# Reading a Binder Interface One Mutation at a Time

These notes follow a minibinder of 93 residues as its side chains were changed against one target, a head-to-tail connector complex protein. Proteins of this family help join the head of a tailed virus to its tail. Every structure and every outcome described here was computed; nothing was tested at the bench.

The target sequence, possibly one domain of the protein: MSQWDEVVEVYSAVENTDGIYAKRDWTGPVLVLSSRASVQPDRNFEMRSPERDLAQERLHVYLPYTELVDDQHRVKWRGDWYEVDGPPDLWPYGSTRHTHLIIWRAKNG

The starting binder: GDFMRILIVNLKKKDGLYKARLYFESEDYPEDDWPPLDVAGKTKDELLKNLKKKFEENKDYVLDSVDMIIVYKSPGLDVDEVVEFLEKKFFGQ

Co-folded model of the target and the binder:
Amino acid sequence: MSQWDEVVEVYSAVENTDGIYAKRDWTGPVLVLSSRASVQPDRNFEMRSPERDLAQERLHVYLPYTELVDDQHRVKWRGDWYEVDGPPDLWPYGSTRHTHLIIWRAKNG
Amino acid sequence: GDFMRILIVNLKKKDGLYKARLYFESEDYPEDDWPPLDVAGKTKDELLKNLKKKFEENKDYVLDSVDMIIVYKSPGLDVDEVVEFLEKKFFGQ
């Protein structure tokens, strides 16, 4: 991607498997990777839900192809934490190989 | 649309030393001819100083930039300033 002018960091939680259910601990997240990326607002989401734009920020992240990111990770971009929304879209072939994420955060107010 | 370049970094503290092992990978050379670089320091500052020296000594083998840095570190190890240094160096920031 010729517009990879941002940097994103992808983190995993420490998983606590005590008992029957896995439980994620985000007090000490573990950096998985740091990558150059393109980060774009989700313009359609913002235009369709003006009141929700005040409560949530939603972004498209394009980074070089990787299979290391999943929907249980969190992304740090420009100092803010975002959750990954759904499974990443993987584009493994062609001259523009990339991974596409949708990420979001709550704007608490 | 060219080949992706990756830096893989293992960071740990063992026997009182901060240790880093660095690997470069590229899609056009997937079986990687870059030998690993090993660096250590008694403190994080000494590790950084020795990283900078190692990169200068291996200027012909160290990539000018990468697209992605994959980090493996010991749980709970505070090496954020080492990662920030690598990001600034290899992402051009």

## The site and the starting contacts

The binder met the target mainly along an exposed strand, from Val30 to Arg36. Nearby lay the target's Val7 and Glu9 on another strand, and a stretch from Leu63 to Leu68 that offered greasy and mildly polar surface. The charged groups to watch were the target's Glu9, Arg36 and Arg97.

Three parts of the binder reached this site. The first was a strand, with the loop leading into it. Binder Asp67, Ile69 and Val71 made backbone hydrogen bonds to the target's Ser35 and Arg36, Ser34, and Val32, extending the target's sheet. Between them, Met68 packed against the target's Ser35, Pro64 and Thr66, while Ile70 packed against Leu68.

The second was a helix. Its Val83 touched the target's Leu31, its Glu87 sat over Ser34 and close to Glu9, and its Phe91 covered Val7, Ser34, Ser35 and Arg36. The third was a pair of loop residues: Met4, resting on the target's Pro64, and Glu27, paired with Arg97.

Each step below changed the best design so far, called the parent. Before reading each outcome, try to predict it from the contacts.

## Step 1: Val66Glu

Binder Val66 sat in the loop just before the binding strand and only grazed the target's Arg36. The mutation replaced a small greasy side chain with a longer, negatively charged one, near a positive charge on the target.

The modelled interaction got far weaker, and the parent stayed as it was. The model no longer settled on a trustworthy placement for the binder. An opposite charge near Arg36 might have looked promising, so the contacts alone do not explain the loss; the cost of a charge in place of a greasy residue is one possible reason.

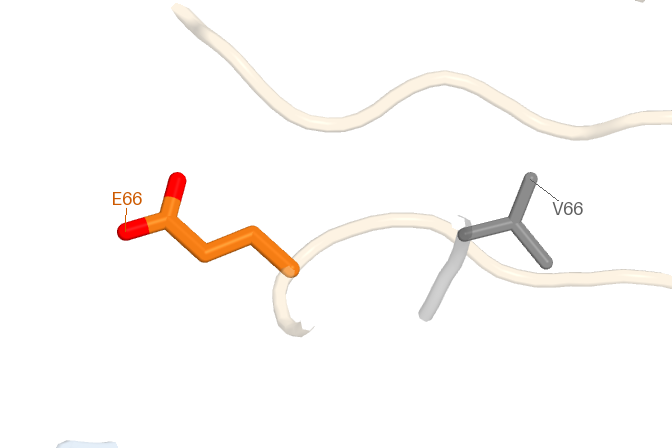
Val66Glu laid onto the earlier design's pose, with the old side chain in gray and the new one in orange; no target residue, which would be blue, is close enough to be drawn. Each close-up shows one of several predicted models, with close polar atoms joined by dashes; some don't hold up in repeat predictions, and the text doesn't count them.

## Step 2: Met4Tyr/Ile70Trp/Val83Phe

Three greasy binder residues were exchanged for larger aromatic ones. Met4 had packed on the target's Pro64, Ile70 on Leu68, and Val83 on Leu31.

The combination came out far behind in the prediction, so the parent was kept. No reliable arrangement of the two proteins emerged. The likeliest reading is that the added bulk did not fit, but three changes made together cannot show which one did the harm.

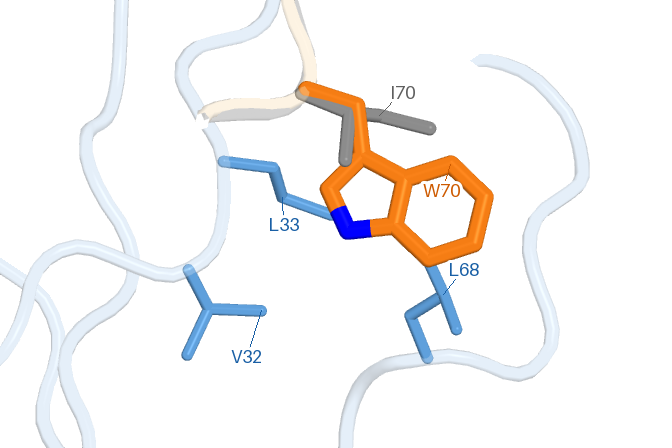
Ile70Trp laid onto the earlier design's pose, with the target's Val32, Leu33 and Leu68.

## Step 3: Met68Phe/Glu87Lys

Met68, on the binding strand, had packed on the target's Ser35, Pro64 and Thr66. Glu87, on the helix, had hydrogen-bonded to Ser34 and packed on it, while lying near the like charge of Glu9. The mutations put a rigid aromatic ring at the first position and reversed the charge at the second.

The pair was predicted to impair binding severely, and neither mutation was carried forward. Again the model gave no dependable pose. The stiff ring may have suited the Met68 site poorly, but this step could not separate that from the effect of the new lysine.

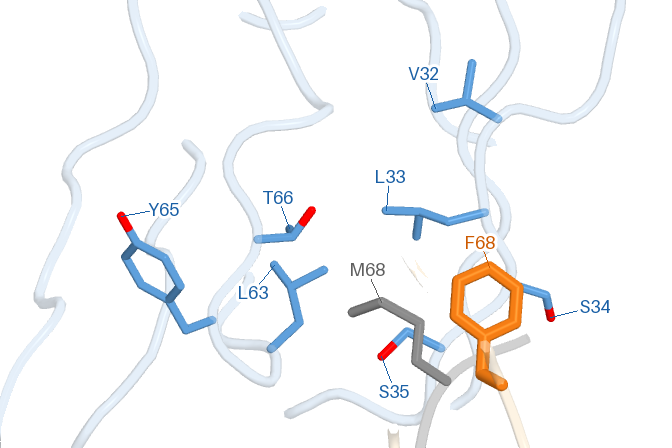
Met68Phe, with the target's Val32, Leu33, Ser34, Ser35, Leu63, Tyr65 and Thr66.

## Step 4: Glu87Ala

Here the helix position was changed alone. Alanine would remove the negative charge near the target's Glu9, but also the side chain that bonded to and packed on Ser34.

Predicted binding was far weaker, and the parent kept its Glu87. The complex could not be placed with confidence. Relief from the like charge evidently did not make up for the change. A plausible reason is that alanine is too short and nonpolar to replace the contacts with Ser34.

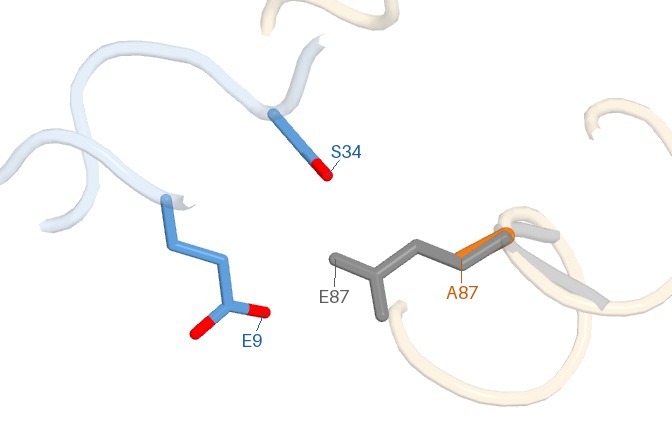
Glu87Ala laid onto the earlier design's pose, with the target's Glu9 and Ser34.

## Step 5: Tyr61Lys/Glu87Lys

Glu87 was changed again, this time to a long, positively charged residue. Its partner mutation, Tyr61Lys, lay in a loop with no steady contact to the target.

This pair came out ahead in the prediction, by a plain margin, and both mutations entered the parent. In the model, Lys87 formed a salt bridge with the target's Glu9 and still packed on Ser34. Swapping a like charge for an opposite one is a sensible reason for the gain, although Tyr61Lys may have contributed. Binder Glu84 now also lay near Glu9, a like-charge approach that did not cancel the improvement.

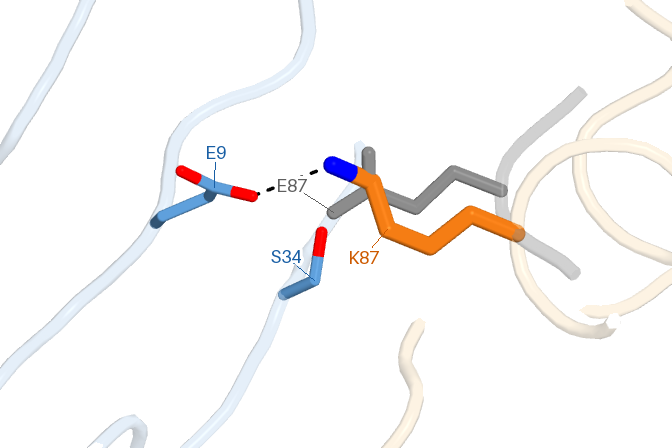
Glu87Lys, with the target's Glu9 and Ser34.

## Step 6: Trp34Tyr/Phe91Glu

Phe91, near the end of the binder's helix, had packed on the target's Val7, Ser34, Ser35 and Arg36, and its backbone bonded to Arg36. The mutation put a negative charge there. Trp34Tyr changed a loop residue that had no steady target contact.

The modelled interaction became much weaker, and the parent was unchanged. The prediction offered no pose worth trusting. Losing a greasy ring from a broad packing contact is a reasonable suspect, even with Arg36 nearby to attract the charge, but the two mutations were not separated.

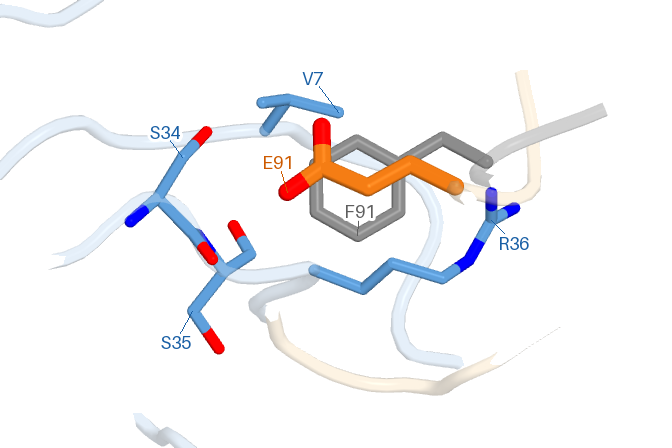
Phe91Glu laid onto the earlier design's pose, with the target's Val7, Ser34, Ser35 and Arg36.

## Step 7: Gly1Leu/Ile69His

Ile69 paired with the target's Ser34 through backbone on both sides. Histidine would leave that backbone in place but make the side chain more polar. Gly1Leu altered the chain's first residue, which did not steadily touch the target.

The double mutant fell far behind its parent in the prediction and was dropped. The binder lost its well-defined placement. Because the listed contact belonged to the backbone, it does not explain why the side chain should matter; a preference for a greasy residue in this strand is only a possibility.

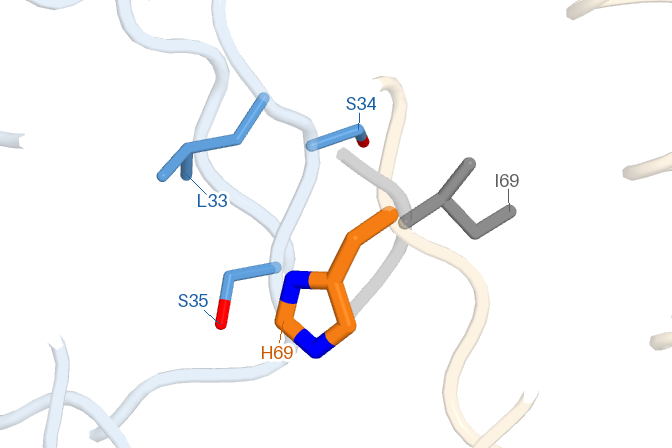
Ile69His laid onto the earlier design's pose, with the target's Leu33, Ser34 and Ser35.

## Step 8: Met4Thr

Met4, in a loop, rested on the target's Pro64. Threonine is shorter and more polar, so the mutation gave up some greasy surface.

It was predicted to improve binding by a large margin, and Thr4 joined the parent. The new residue still packed on Pro64. Elsewhere, the backbone of binder Val66 now bonded to the target's Arg36, and Val71 packed on Leu31. A compact side chain seems to have been enough at this spot, but the contacts do not fully account for so large a gain.

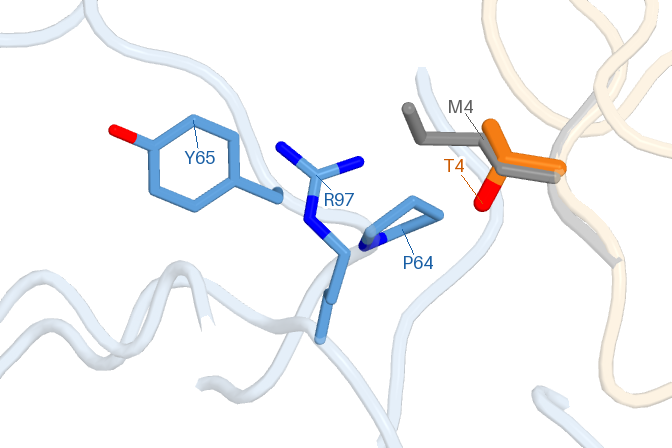
Met4Thr, with the target's Pro64, Tyr65 and Arg97.

## Step 9: Ile70Trp

This mutation had appeared earlier in a group of three; now it was tested alone. Ile70 packed on the target's Leu68 from the binding strand.

Predicted binding dropped sharply, and isoleucine stayed. This time the model did place the binder, with Trp70 packing on both Leu33 and Leu68. The tryptophan therefore touched more of the target without helping. Its bulk probably cost more than the extra contact returned.

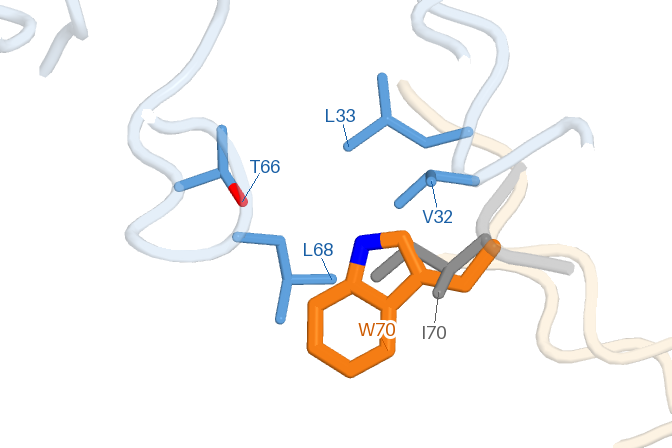
Ile70Trp, with the target's Val32, Leu33, Thr66 and Leu68.

## Step 10: Asp67Arg/Met68Trp/Lys73Pro

Asp67 held the target's Ser35 and Arg36 through its backbone, and in this parent it also formed a salt bridge with Arg36. Met68 packed on Ser35, Pro64 and Thr66, and Lys73 packed on Val30. All three were replaced at once.

The result was far worse in the prediction, and none of the changes was kept. The modelled complex lost its clear binding pose. Arg67 would have set a positive charge against the target's Arg36, which is one likely problem, but the large Trp68 or the strand-disrupting Pro73 could also have been responsible.

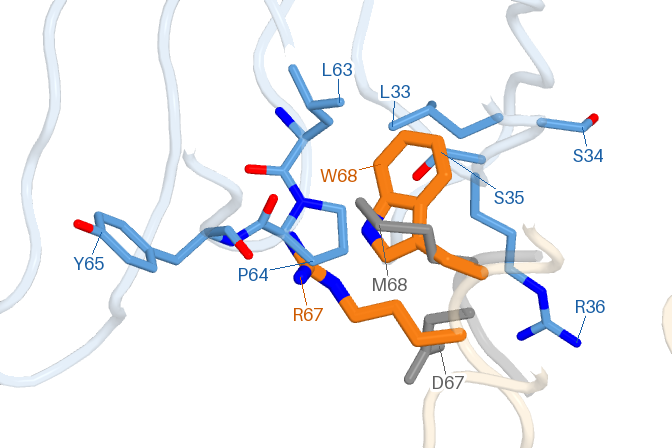
Met68Trp and Asp67Arg laid onto the earlier design's pose, with the target's Leu33, Ser34, Ser35, Arg36, Leu63, Pro64 and Tyr65.

## Step 11: Asp67Tyr/Lys87Tyr

Two charged binder residues were exchanged for tyrosine. Asp67 had its salt bridge with the target's Arg36 and its backbone bonds; Lys87 had its salt bridge with Glu9 and its packing on Ser34.

The exchange was predicted to impair binding badly, so both charges remained in the parent. No convincing pose was found. Tyrosine is uncharged and could not keep either salt bridge, which fits the outcome without showing which loss mattered more.

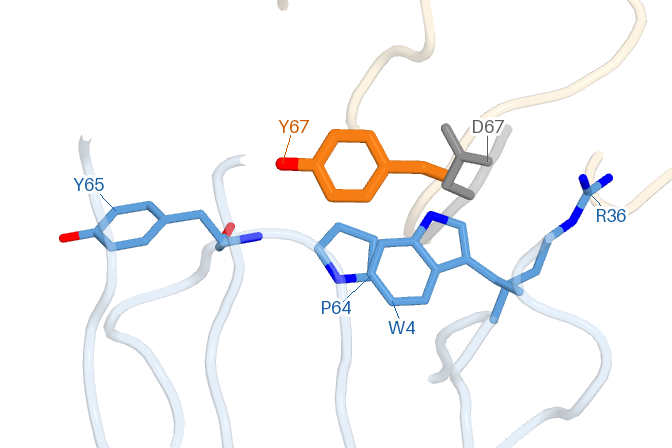
Asp67Tyr laid onto the earlier design's pose, with the target's Trp4, Arg36, Pro64 and Tyr65.

## Step 12: Met68Gln

Met68 was now changed by itself. Glutamine is similar in length to methionine, but polar, so it could form hydrogen bonds where methionine packed on the target's Ser35, Pro64 and Thr66.

The modelled interaction got weaker, by a plain but not extreme amount, and Met68 was retained. Gln68 did bond to Ser35 and to the backbone of Pro64, and it still packed on Ser35. Its packing on Pro64 and Thr66 was gone. The new hydrogen bonds apparently did not repay the loss of greasy contact.

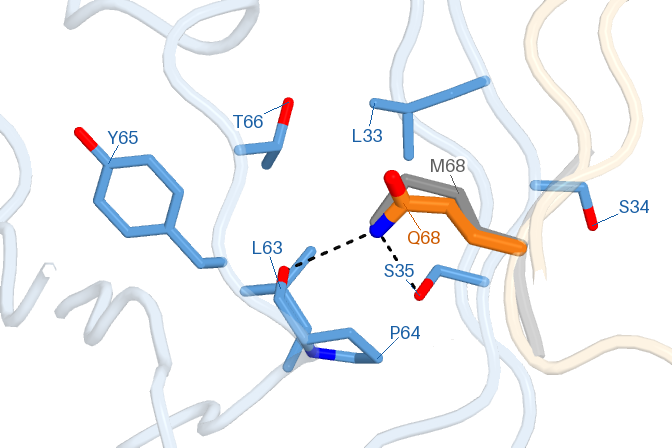
Met68Gln, with the target's Leu33, Ser34, Ser35, Leu63, Pro64, Tyr65 and Thr66.

## Step 13: Met68Leu

Leucine kept the greasy character at the same position but was branched and shorter. The question was whether this could replace methionine's reach across the target's Ser35, Pro64 and Thr66.

Leucine came out far behind, and the parent did not change. Leu68 packed on Leu33 and Ser35, without the former contacts to Pro64 and Thr66. Greasiness alone was not enough here; methionine's longer side chain may be what suited the site.

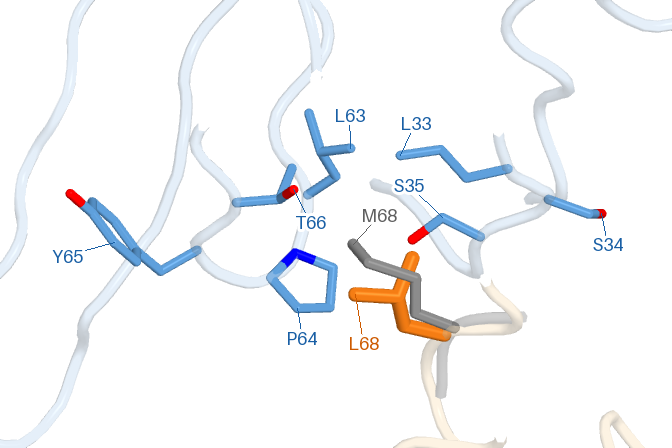
Met68Leu, with the target's Leu33, Ser34, Ser35, Leu63, Pro64, Tyr65 and Thr66.

## Step 14: Phe91Tyr

Phe91 still packed on the target's Val7, Ser34, Ser35 and Arg36. Tyrosine kept the ring and added a hydroxyl group among those partly polar neighbors.

Predicted binding was essentially unchanged, and the parent kept phenylalanine. Tyr91 preserved all the packing, and its side chain gained hydrogen bonds to Ser34 and to the backbone of Ser34 and Ser35. These looked favorable but brought no clear benefit, perhaps because burying a polar group carries its own cost.

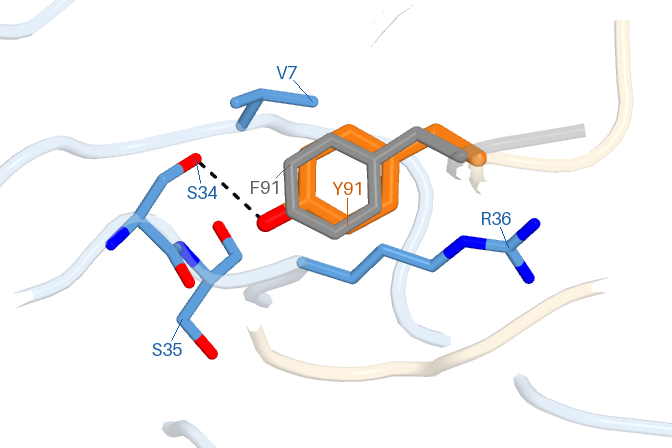
Phe91Tyr, with the target's Val7, Ser34, Ser35 and Arg36.

## Step 15: Glu27Lys/Glu84Gln/Lys87Phe

Three charged positions changed together. Glu27 had paired with the target's Arg97, Glu84 lay near the like charge of Glu9, and Lys87 formed its salt bridge with Glu9 while packing on Ser34.

The triple mutant was predicted to bind far more weakly, and it was set aside. Its pose could not be relied on. Two of the changes gave up a charge opposite to the target's, a likely reason for the decline. Whatever relief Glu84Gln offered could not be judged in this company.

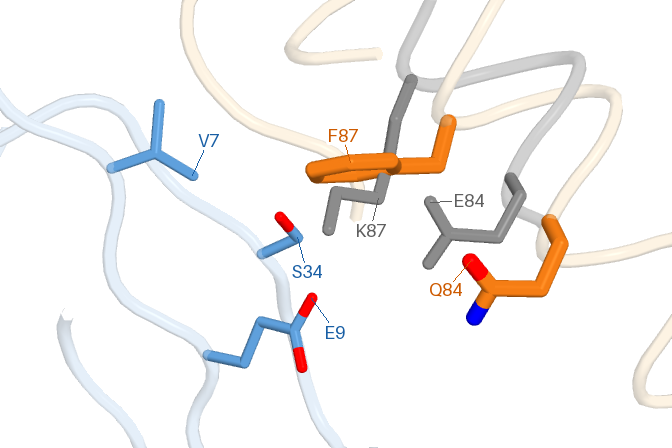
Lys87Phe and Glu84Gln, with the target's Val7, Glu9 and Ser34.

## Step 16: Tyr23Ala/Asp80Ser/Phe91Leu

Tyr23 and Asp80 had no steady contact with the target. Phe91 had its broad packing on the target's Val7, Ser34, Ser35 and Arg36, so leucine would put a smaller, nonaromatic residue on that surface.

The trio was predicted to improve binding plainly, and all three mutations were carried forward. Yet Leu91 packed only on Ser34, and Val71 lost its packing on Leu31. Binder Gln93 now packed on Val7. The contacts do not explain the gain, and no single mutation can be credited; leucine was at least tolerated at position 91 in this combination.

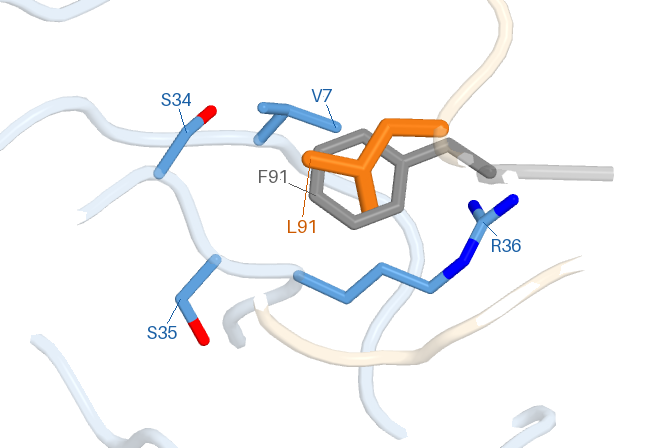
Phe91Leu, with the target's Val7, Ser34, Ser35 and Arg36.

## Step 17: Val66Glu/Ile69Thr

Val66Glu returned, now beside Ile69Thr. Val66 had barely met the target's Arg36, and Ile69 paired backbone to backbone with Ser34. Threonine would be smaller and more polar than isoleucine.

The modelled interaction weakened greatly, leaving the parent in place. The binder had shifted. Glu66 packed on Arg36 and bonded to it through its backbone, while Thr69 packed on Leu33 and Ser35 and hydrogen-bonded to Ser35. Ile70 took over the backbone pairing with Ser34, Val71 packed on Leu68, and Tyr72 on Leu31. In exchange, Asp67 lost its backbone bonds to Ser35 and Arg36, and Met68 its packing on Ser35. The displaced strand pairing probably explains the decline, though not which mutation caused it.

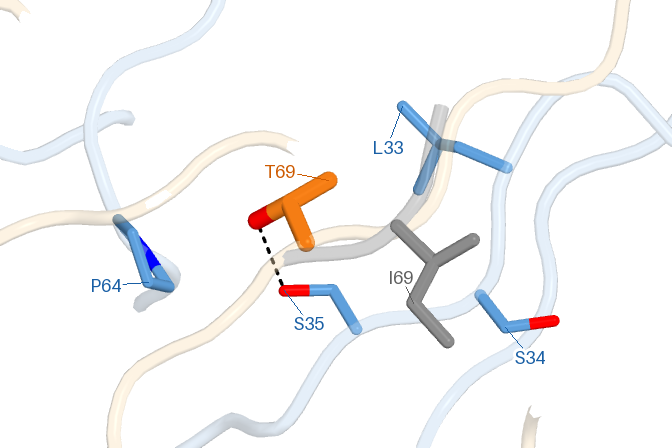
Ile69Thr, with the old binder laid onto the new pose and the target's Leu33, Ser34, Ser35 and Pro64.

## Step 18: Ile69Tyr/Val71Gln

Both residues belonged to the binding strand and paired through their backbones, Ile69 with the target's Ser34 and Val71 with Val32. The mutations introduced a large aromatic side chain and a polar one.

The pair came out far behind in the prediction, and the parent was retained. The model failed to find a secure position for the binder. Both side chains became more polar, which may have suited this strand badly, but the backbone contacts alone do not settle the matter.

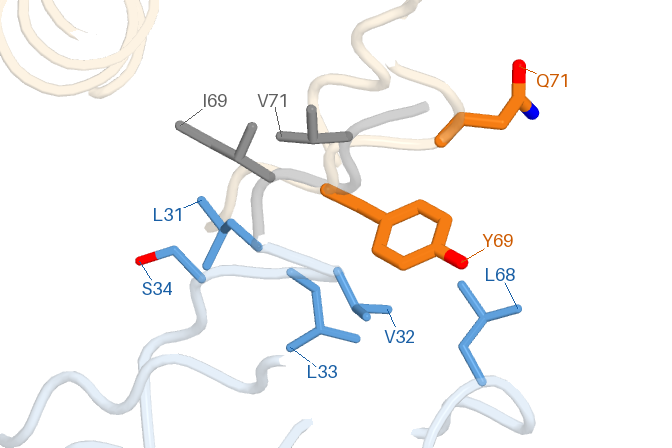
Val71Gln and Ile69Tyr laid onto the earlier design's pose, with the target's Leu31, Val32, Leu33, Ser34 and Leu68.

## Step 19: Met68Tyr/Leu91Lys

Met68 packed on the target's Ser35, Pro64 and Thr66, and Leu91 on Ser34. The first mutation brought in a large aromatic ring with a hydroxyl group, the second a positive charge.

Predicted binding was far weaker, and neither mutation was adopted. No stable picture of the interface survived. Both changes replaced a flexible or compact greasy residue with a more polar one, a plausible source of trouble that cannot be assigned to either position alone.

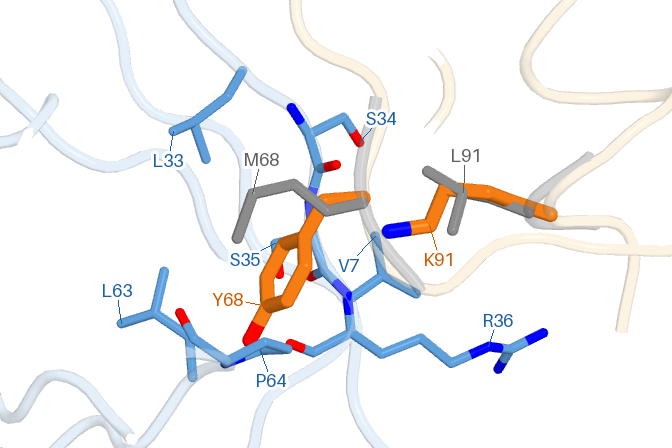
Met68Tyr and Leu91Lys laid onto the earlier design's pose, with the target's Val7, Leu33, Ser34, Ser35, Arg36, Leu63 and Pro64.

## The final design

The best design overall was the parent produced by step 16. It carried Met4Thr, Tyr23Ala, Tyr61Lys, Asp80Ser, Glu87Lys and Phe91Leu, and its predicted binding was far stronger than that of the starting binder.

The final sequence: GDFTRILIVNLKKKDGLYKARLAFESEDYPEDDWPPLDVAGKTKDELLKNLKKKFEENKDKVLDSVDMIIVYKSPGLDVSEVVEFLKKKFLGQ

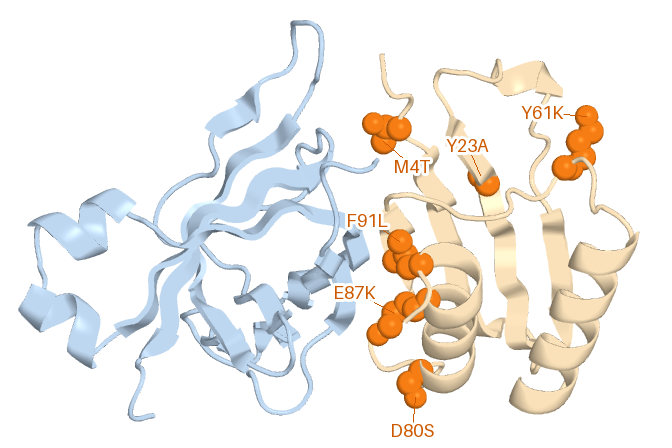
The whole final complex, with the target in pale blue, the binder in pale orange, and the side chains that differ from the start as orange spheres.

## What this target wants from a binder

The predictions favor a binder strand that extends the target's sheet, with Asp67, Ile69 and Val71 pairing with the target's Ser35 and Arg36, Ser34, and Val32. No replacement at these positions helped, but all were tested in combinations, so their individual costs remain uncertain. Keeping Asp67 negative near the target's Arg36 is a sensible choice, and so is keeping 69 and 71 greasy.

Position 68 favors methionine: glutamine and leucine, each tested alone, were both predicted to be worse. Aromatic residues there also fared badly, though always with other mutations. Position 70 favors isoleucine over tryptophan, which shows that more contact need not mean stronger predicted binding. Val66 is best left greasy, since glutamate alone was strongly disfavored.

On the helix, position 87 favors a long, positive side chain that can reach the target's Glu9 and still pack on Ser34. Alanine was poor there by itself, and aromatic replacements failed in company. Position 91 accepts phenylalanine or tyrosine about equally, and leucine within a favorable combination; the charged residues tried there came out behind, again alongside other changes.

In the loops, the predictions favor a compact threonine at position 4 against the target's Pro64. Glu27 is prudent to keep opposite Arg97, but its contact was not among the confident ones in the final model, and its only mutation was tested with two others. The general lesson is to match charges, respect the space available, and protect the strand pairing before adding new contacts.